Nanobody variants against a bacterial 3-oxoacid CoA-transferase

The target was a bacterial 3-oxoacid CoA-transferase, an enzyme that moves coenzyme A between acids. Its site consisted mostly of loops, with a few helix and strand residues, and the binder was a 125-residue nanobody. Nothing was tested in an assay, so every structure and binding outcome here is a model's prediction.

Target sequence: MADYNAMELMICVAARNLENGATVVVGTGAPCAAAMLSQKTHSPNLTIMFEAGGVAPILPSMPISVGDSRTFHKAILASSMPDIMETCQRGMVDYTFLGGAQIDMYGNINSTMIGANHAKPKVRFPGSGGANDLASLCWRTMVMTPQDSKRFTDKIDFITSPGYLSGGNSRYEAGLPKGTGPYRIITNMAIMGFDDTSKRMKVLNINPGYNRTDIQDNCGFELLWADRITETEPPHEEELRILREEVDPHRYIIGR

Starting nanobody: QVQLQESGGGLVQAGGSLRLSCTTSGFTDGPNVISWFRQAPGEEREFVGAIRISQGGTDYADSVEGRFTISRDNAKNTFYLQMNSLKTEDTAVYYCARPKFFYDRLYYESDYDVWGQGTQVTVSS

Predicted complex (target, then binder):
């Protein structure tokens, strides 16, 4: 019997992918929890920046929203959103987390709207302020997202955050800095990366309880698969304790 | 077990108002997110709006923004969809739902694992 839920696993996986001494820009929610968990476990020197301009704050609890005063609580450097965007443009930010309603096989993300008519979309999403700049200028972008074939689609309505564009070298040829781009897509079913040559989304690990058919059936395009597929390592006892007791003690993000 | 039940549907004239209720049972701490969807005949369920008590207030589809308001009665474990300035295009079966996970982009039917039975809203011209 699993003693954890899907959100707890996704946060632990995301935290494991952040490196000690790196810099990361997050909004609120699961990405913030992952950054805090990483900082409290293997990355004590991780610098956490918020879209609202707080840098490396000591957080007493999860911020409720972007612009929450807790993002500035005891911050080492308080700055504005334009200053955070300038930092990204100078290539000083290692990681960021993006969210989206649609993501395609090259990691291009739509977080703006769904529908063919931009003037009258069926659904218009709240913008994430600097999502285009973050996707374009940070070294590695990551996504934590539920997986299903409507979200994972090759018929993306709009590109808010460029991934590898049309694959191959197209991101670099479009003028985006070489070495930047999508790094990991973390879902409730799998951990995915991108093929070094084609830049197509590729499954690296399968989460406990899922199989290849589950993952492919919940993706609207053909996935690539790493030569050696391993099971995603479940949350460790200490990761869960810190997540439940220190990072999200009220279970606003991890739930029950 | 979390269970959801909608009520308050009915027939209303265009320009009128109606309030739907979503009564919850088995709902506990953790994700305090309830969303409303609607389904017109022959259509897929479409997102109407969501309320996130702990995490970011309310979100609404563009087609209902400014006309619909979602609220909560904490004492009664009941969520409301207040629908004002109703249009014939608002005619549908309305559902409340609970998401599988907390995520800030929970607009797809497949993001939800608990649904109510639905309540019919008919807007006459």
């Amino acid at each position: 019997m699993a003693d954890y839920n899907a959100m707890e696993l996704m946060i632990c996986v995301a935290a494991r992918n952040l490196e000690n001494g790196a810099t990361v820009v997050v909004g609120t929610g699961a990405p913030c929890a992952a950054a805090m968990l990483s900082q409290k476990t293997h990355s004590p020197n991780l610098t956490i920046m918020f879209e609202a301009g707080g840098v490396a704050p000591i957080l007493p609890s999860m911020p409720i929203s972007v612009g929450d005063s807790r993002t500035f609580h005891k911050a080492i450097l308080a700055s504005s959103m334009p200053d955070i965007m300038e930092t990204c443009q100078r290539g000083m930010v290692d990681y960021t987390f993006l969210g989206g309603a649609q993501i395609d096989m090259y990691g291009n993300i739509n977080s703006t709207m769904i529908g063919a008519n931009h003037a009258k979309p069926k659904v218009r999403f709240p913008g994430s302020g600097g999502a285009n700049d973050l996707a374009s200028l940070c070294w590695r972008t990551m996504v934590m997202t539920p997986q299903d074939s409507k979200r994972f689609t090759d018929k993306i309505d709009f590109i808010t955050s460029p991934g590898y564009l049309s694959g191959g070298n197209s991101r670099y040829e479009a003028g985006l800095p070489k070495g930047t781009g999508p790094y990991r897509i973390i879902t409730n079913m799998a951990i995915m990366g991108f093929d070094d040559t084609s830049k197509r989304m590729k499954v690296l690990n399968i989460n406990p309880g899922y199989n290849r058919t589950d993952i492919q059936d919940n993706c609207g395009f053909e996935l690539l698969w790493a030569d050696r597929i391993t099971e995603t390592e479940p949350p460790h006892e200490e990761e869960l304790r810190i997540l439940r007791e220190e990072v999200d003690p009220h279970r606003y993000i991890i739930g029950r | 077990q979390v269970q959801l039940q909608e009520s308050g549907g009915g027939l209303v004239q265009a320009g009128g108002s109606l309030r739907l209720s979503c009564t919850t049972s088995g709902f506990t701490d953790g994700p305090n997110v309830i969303s409303w969807f609607r389904q017109a005949p022959g259509e897929e369920r479409e997102f109407v709006g969501a309320i996130r008590i702990s995490q970011g207030g309310t979100d609404y589809a563009d087609s209902v923004e400014g006309r619909f308001t979602i609220s909560r009665d904490n004492a009664k474990n009941t969520f409301y969809l207040q629908m004002n300035s109703l249009k014939t295009e608002d005619t549908a079966v309305y559902y409340c739902a609970r998401p599988k996970f907390f995520y800030d982009r929970l607009y797809y039917e497949s993001d939800y694992d608990v649904w109510g039975q639905g309540t019919q809203v008919t807007v006459s011209s």

Residues are numbered sequentially along each chain, not by an antibody scheme. The starting nanobody was the first lead, and each variant was made from the current lead.

Relative to the starting nanobody, T28→Q in CDR1 with D111→E in CDR3 was predicted to strongly disfavor complex formation. Binder T28 had only grazed target R256, while binder D111 had formed a salt bridge with target R151, close to the like charge of target D148. The variant could not be placed reliably. Glutamate keeps the charge but reaches farther, which may have upset that arrangement.

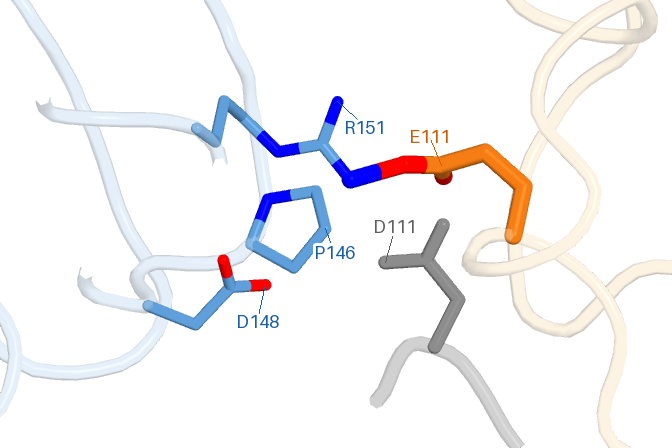
D111→E near target P146, D148 and R151, with the old side chain gray, the new one orange and target residues blue. Each close-up shows one of several predicted models, with close polar atoms joined by dashes; the description keeps to bonds found in a majority of the models.

Given R105→A and S110→R in CDR3, the model expected diminished binding. Binder A105 kept the packing on target G100 and the backbone hydrogen bond to target R151. Binder R110 still touched target D148 but lost serine's hydrogen bond to it. The pose shifted, and binder Y103 lost its hydrogen bonds as it moved toward target M7 and M10. Arginine may have been too bulky at 110, despite its complementary charge.

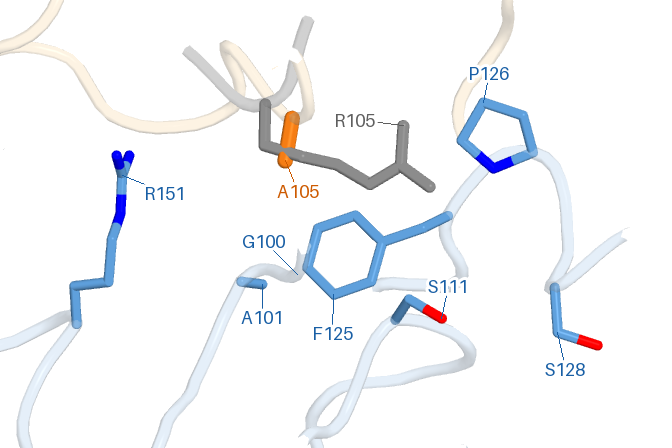
R105→A near target G100, S111, F125 and R151.

By the model's estimate, F101→M with F102→S in CDR3 boosted binding, and this variant became the current lead. Binder M101 kept the contacts with target M7, P146 and N188 and exchanged A6 for M10. Binder S102 still touched target I253, and binder Y103 gained packing on target G99. A flexible methionine beside a small serine may have fitted better than two rings, though neither change was tried alone.

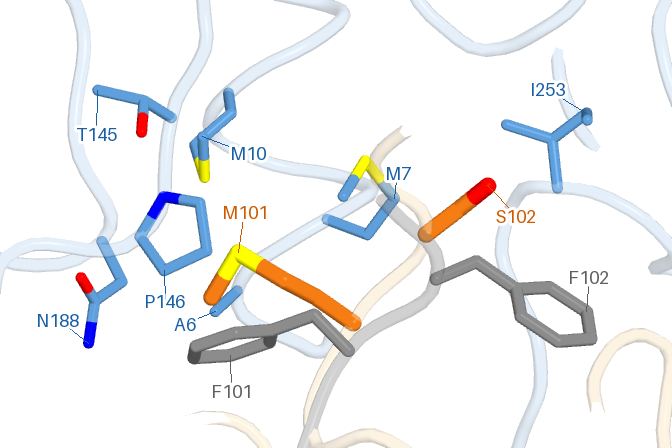
F101→M and F102→S near target M7, M10, P146, N188 and I253.

Together, T28→W and Y103→Q pushed predicted binding sharply downward. Binder T28 had made little contact, but binder Y103 had lain against target G99, M144, T145, P146 and R151, hydrogen bonding to T145 and the G100 backbone. No dependable pose emerged. Losing that well-surrounded ring seemed the likelier cause, although the bulky tryptophan could have contributed.

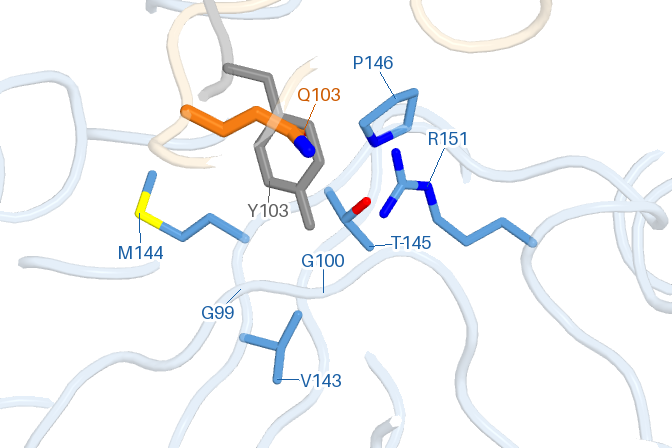
Y103→Q near target G99, G100, M144, T145, P146 and R151.

In the modelled complex, the Y103→F variant bound more favorably than the current lead and replaced it. Without the hydroxyl, binder F103 gave up the hydrogen bonds. It stayed against target M144, T145 and P146 and traded G99 and R151 for M7, M10 and A30, while binder M101 lost touch with target M10. This largely nonpolar pocket apparently suited a plain ring, which avoids the cost of burying a polar group.

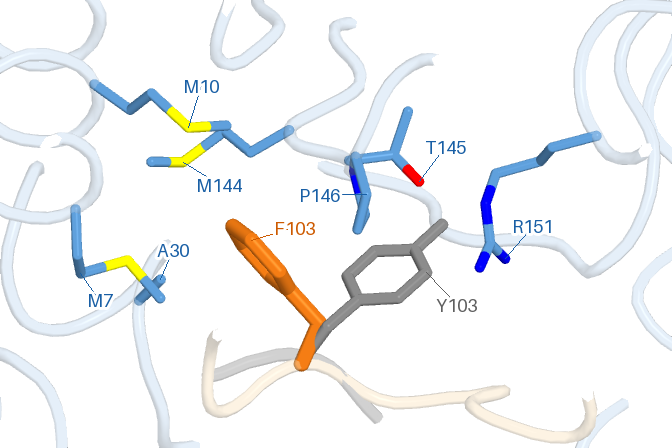
Y103→F near target M7, M10, A30, M144, T145 and P146.

Compared with the current lead, F103→Y with D111→E was predicted to make complex formation far less favorable. No trustworthy pose showed what became of the pocket contacts or the salt bridge to target R151. However, this variant differed from the previous lead only by D111→E, and that lead had been placed successfully with tyrosine. This pointed to the longer acid, perhaps ill-fitted between target R151 and D148.

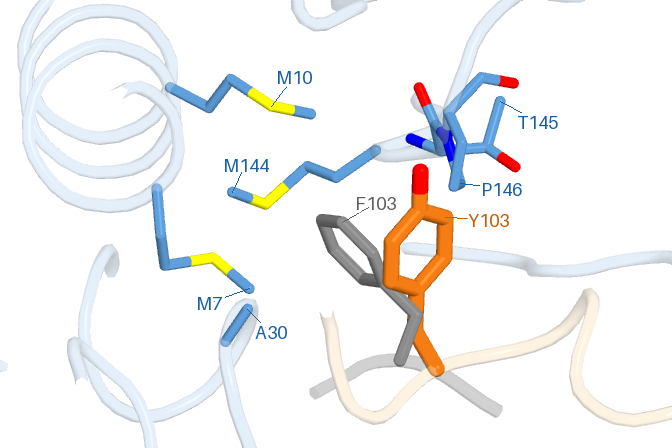
F103→Y, laid onto the earlier design's pose, near target M7, M10, A30 and M144.

With S102→D, the model expected essentially unaltered binding, and the lead stayed. Serine and aspartate both only brushed target M7, Y252 and I253, so the added charge probably had little to act on.

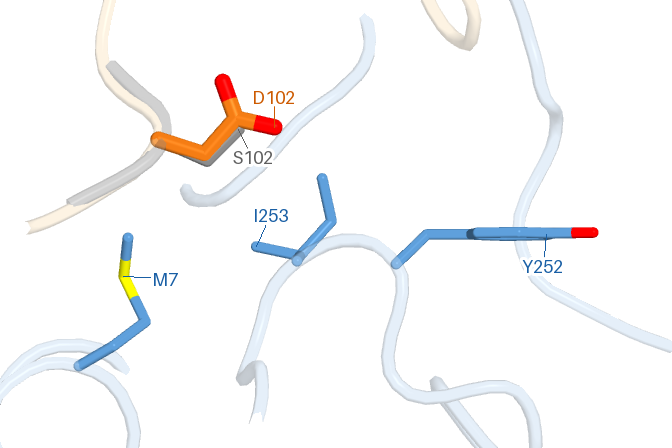
S102→D near target M7, Y252 and I253.

As computed, D29→F in CDR1 with S54→L in CDR2 appeared neutral and was not kept. Binder F29 lost the salt bridge to target R256, but packed against R251 and R256 as well as H250. Binder L54 kept target Y252 and also reached I253. The added packing may have offset the lost charge pair.

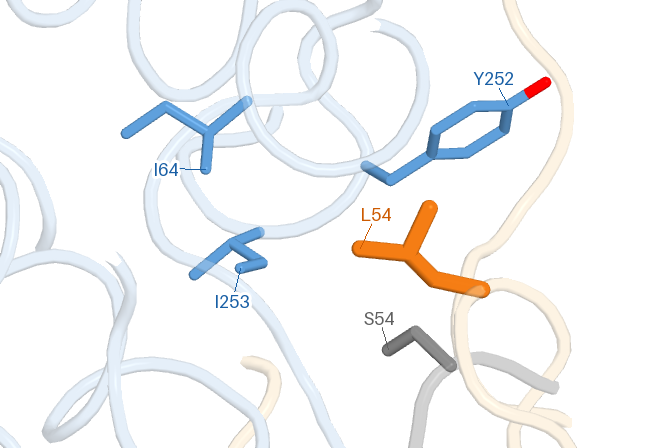
S54→L near target I64, Y252 and I253.

The pair M101→T and R105→M pushed predicted binding downward. Binder T101 touched target M7 in place of P146 and N188. Binder M105 lost a hydrogen bond to the backbone of target S111, kept its own backbone bond to target R151, and added packing on target A101 and F125. The pose shifted, and binder D29 lost its salt bridge. Threonine may have been too short to replace methionine, but the two effects were not separated.

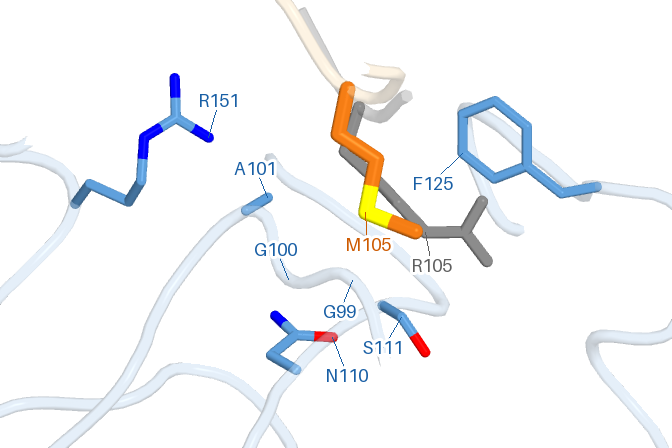
R105→M near target G100, A101, S111, F125 and R151.

When modelled with the target, the variant carrying P31→I in CDR1 and S54→L bound more favorably than the current lead and took its place. Binder I31 grazed target Y252, where proline had made no steady contact, and binder L54 again spanned target Y252 and I253. Binder G30 gained a backbone-to-backbone hydrogen bond with target H250, and binder D29 swapped its salt bridge for packing on target G255 and R256. Removing proline may have let CDR1 settle, although neither change could be credited alone.

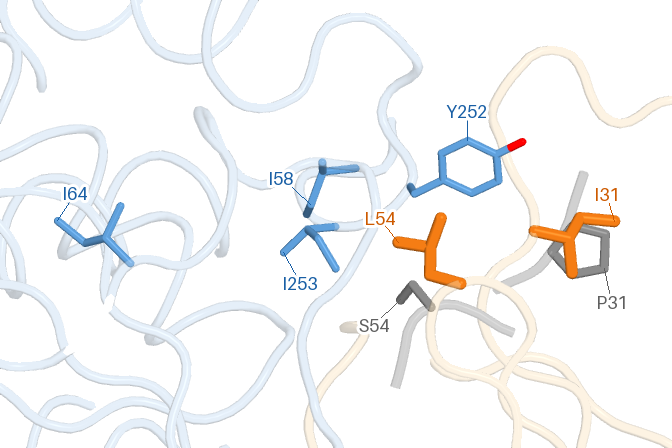
S54→L and P31→I near target I58, I64, Y252 and I253.

Relative to the current lead, R105→G seemed to leave predicted complex formation unaffected and was not adopted. Glycine lost the packing on target G100 and S111 but kept the backbone hydrogen bond to target R151. The arginine side chain thus looked dispensable, suggesting that S110→R and M101→T lay behind the earlier setbacks involving position 105.

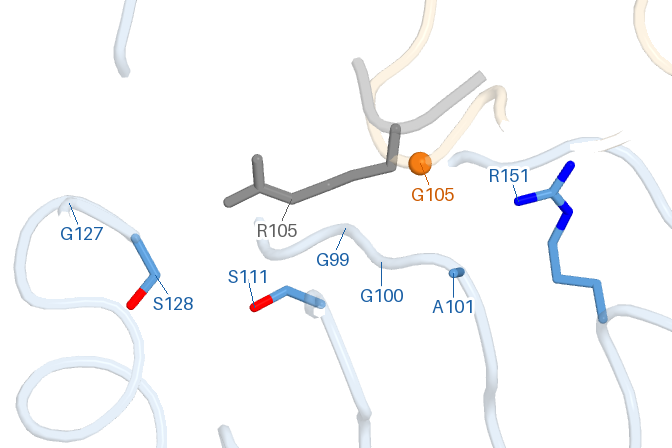
R105→G near target G100, S111 and R151.

Given G30→H, binding was expected to stay about the same, and the lead was retained. Histidine lay against target R251, G255 and R256, but the backbone bond to target H250 disappeared, apparently an even trade.

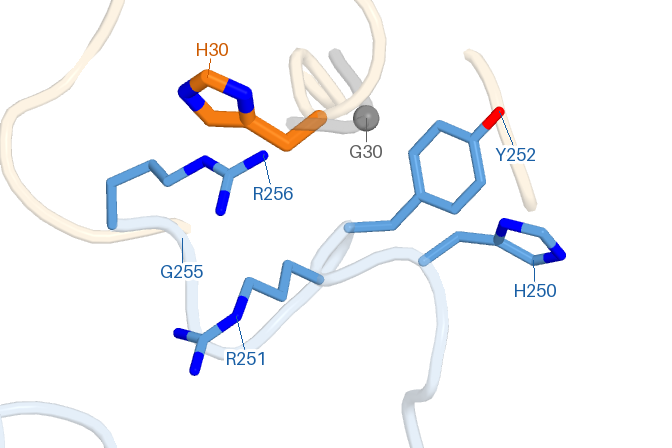
G30→H near target H250, R251, G255 and R256.

According to the model, D29→F with G30→S appeared neutral, so neither was carried forward. Binder F29 kept target G255 and R256 but lost R251, while binder S30 hydrogen bonded to the backbone of target H250 and touched Y252. Elsewhere, binder D59 lost contact with target P126. This edge of the site seemed to accept quite different side chains.

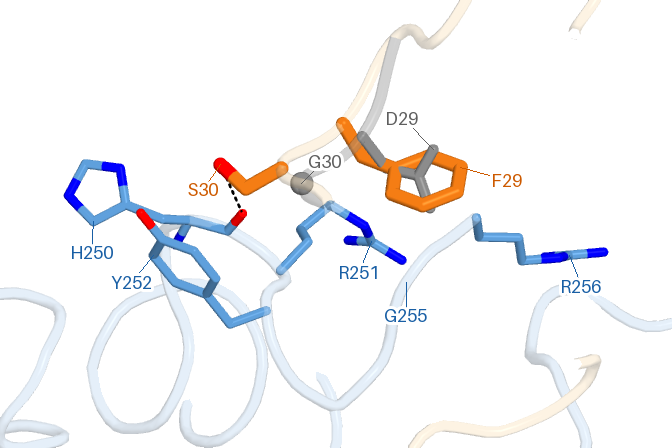
D29→F and G30→S near target H250, R251, Y252, G255 and R256.

Overall, D29→G moved predicted binding neither up nor down, leaving the lead in place. Binder D29 had rested on target R251, G255 and R256, whereas glycine only skimmed H250 and R251. The pose shifted, and binder D62 lost its salt bridge to target R124. New hydrogen bonds from the backbone of binder P99 and K100 to target R256 may have compensated.

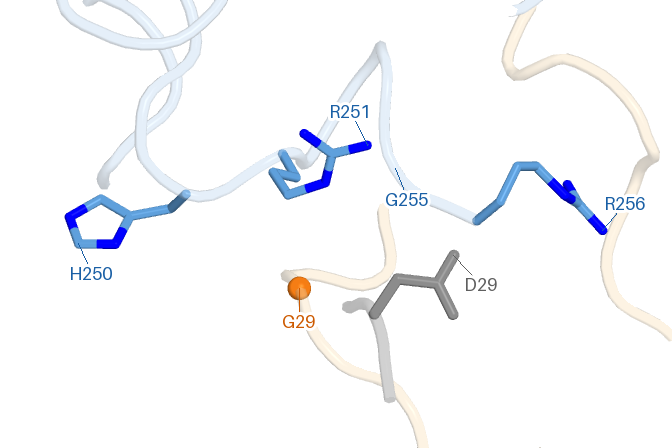
D29→G near target H250, R251, G255 and R256.

The best design carried P31→I, S54→L, F101→M, F102→S and Y103→F. It was predicted to bind far better than the start, with a confidently modelled interface.

Final nanobody: QVQLQESGGGLVQAGGSLRLSCTTSGFTDGINVISWFRQAPGEEREFVGAIRILQGGTDYADSVEGRFTISRDNAKNTFYLQMNSLKTEDTAVYYCARPKMSFDRLYYESDYDVWGQGTQVTVSS

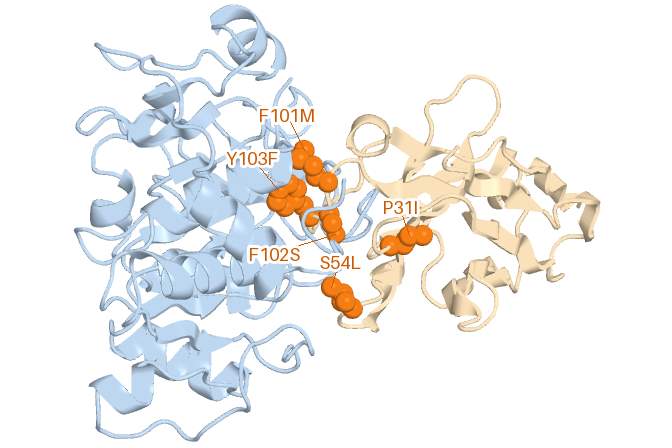
The whole final complex, with the target pale blue, the binder pale orange and side chains that differ from the start as orange spheres.

The predictions favored an interface carried by CDR3. At binder position 103, they preferred phenylalanine to tyrosine in the pocket lined by target M7, M10, A30 and M144 through P146. Beside it, they favored methionine at 101, against target P146 and N188, paired with a small residue at 102. Position 111 called for aspartate, salt-bridged to target R151. Binder Y107 on target F125 and binder Y108 on target A101, I114, K150 and R151 also sat in the interface but were never varied.

Outside CDR3, the predictions favored binder I31 and L54 together, nonpolar side chains near target Y252 and I253. Binder positions 29 and 30 were tolerant, and 105 could lose its side chain while keeping its backbone bond. The clearest thing to avoid was glutamate at 111. Glutamine at 103, threonine at 101, arginine at 110 and larger residues at 28 also appeared in disfavored variants, though always alongside another change.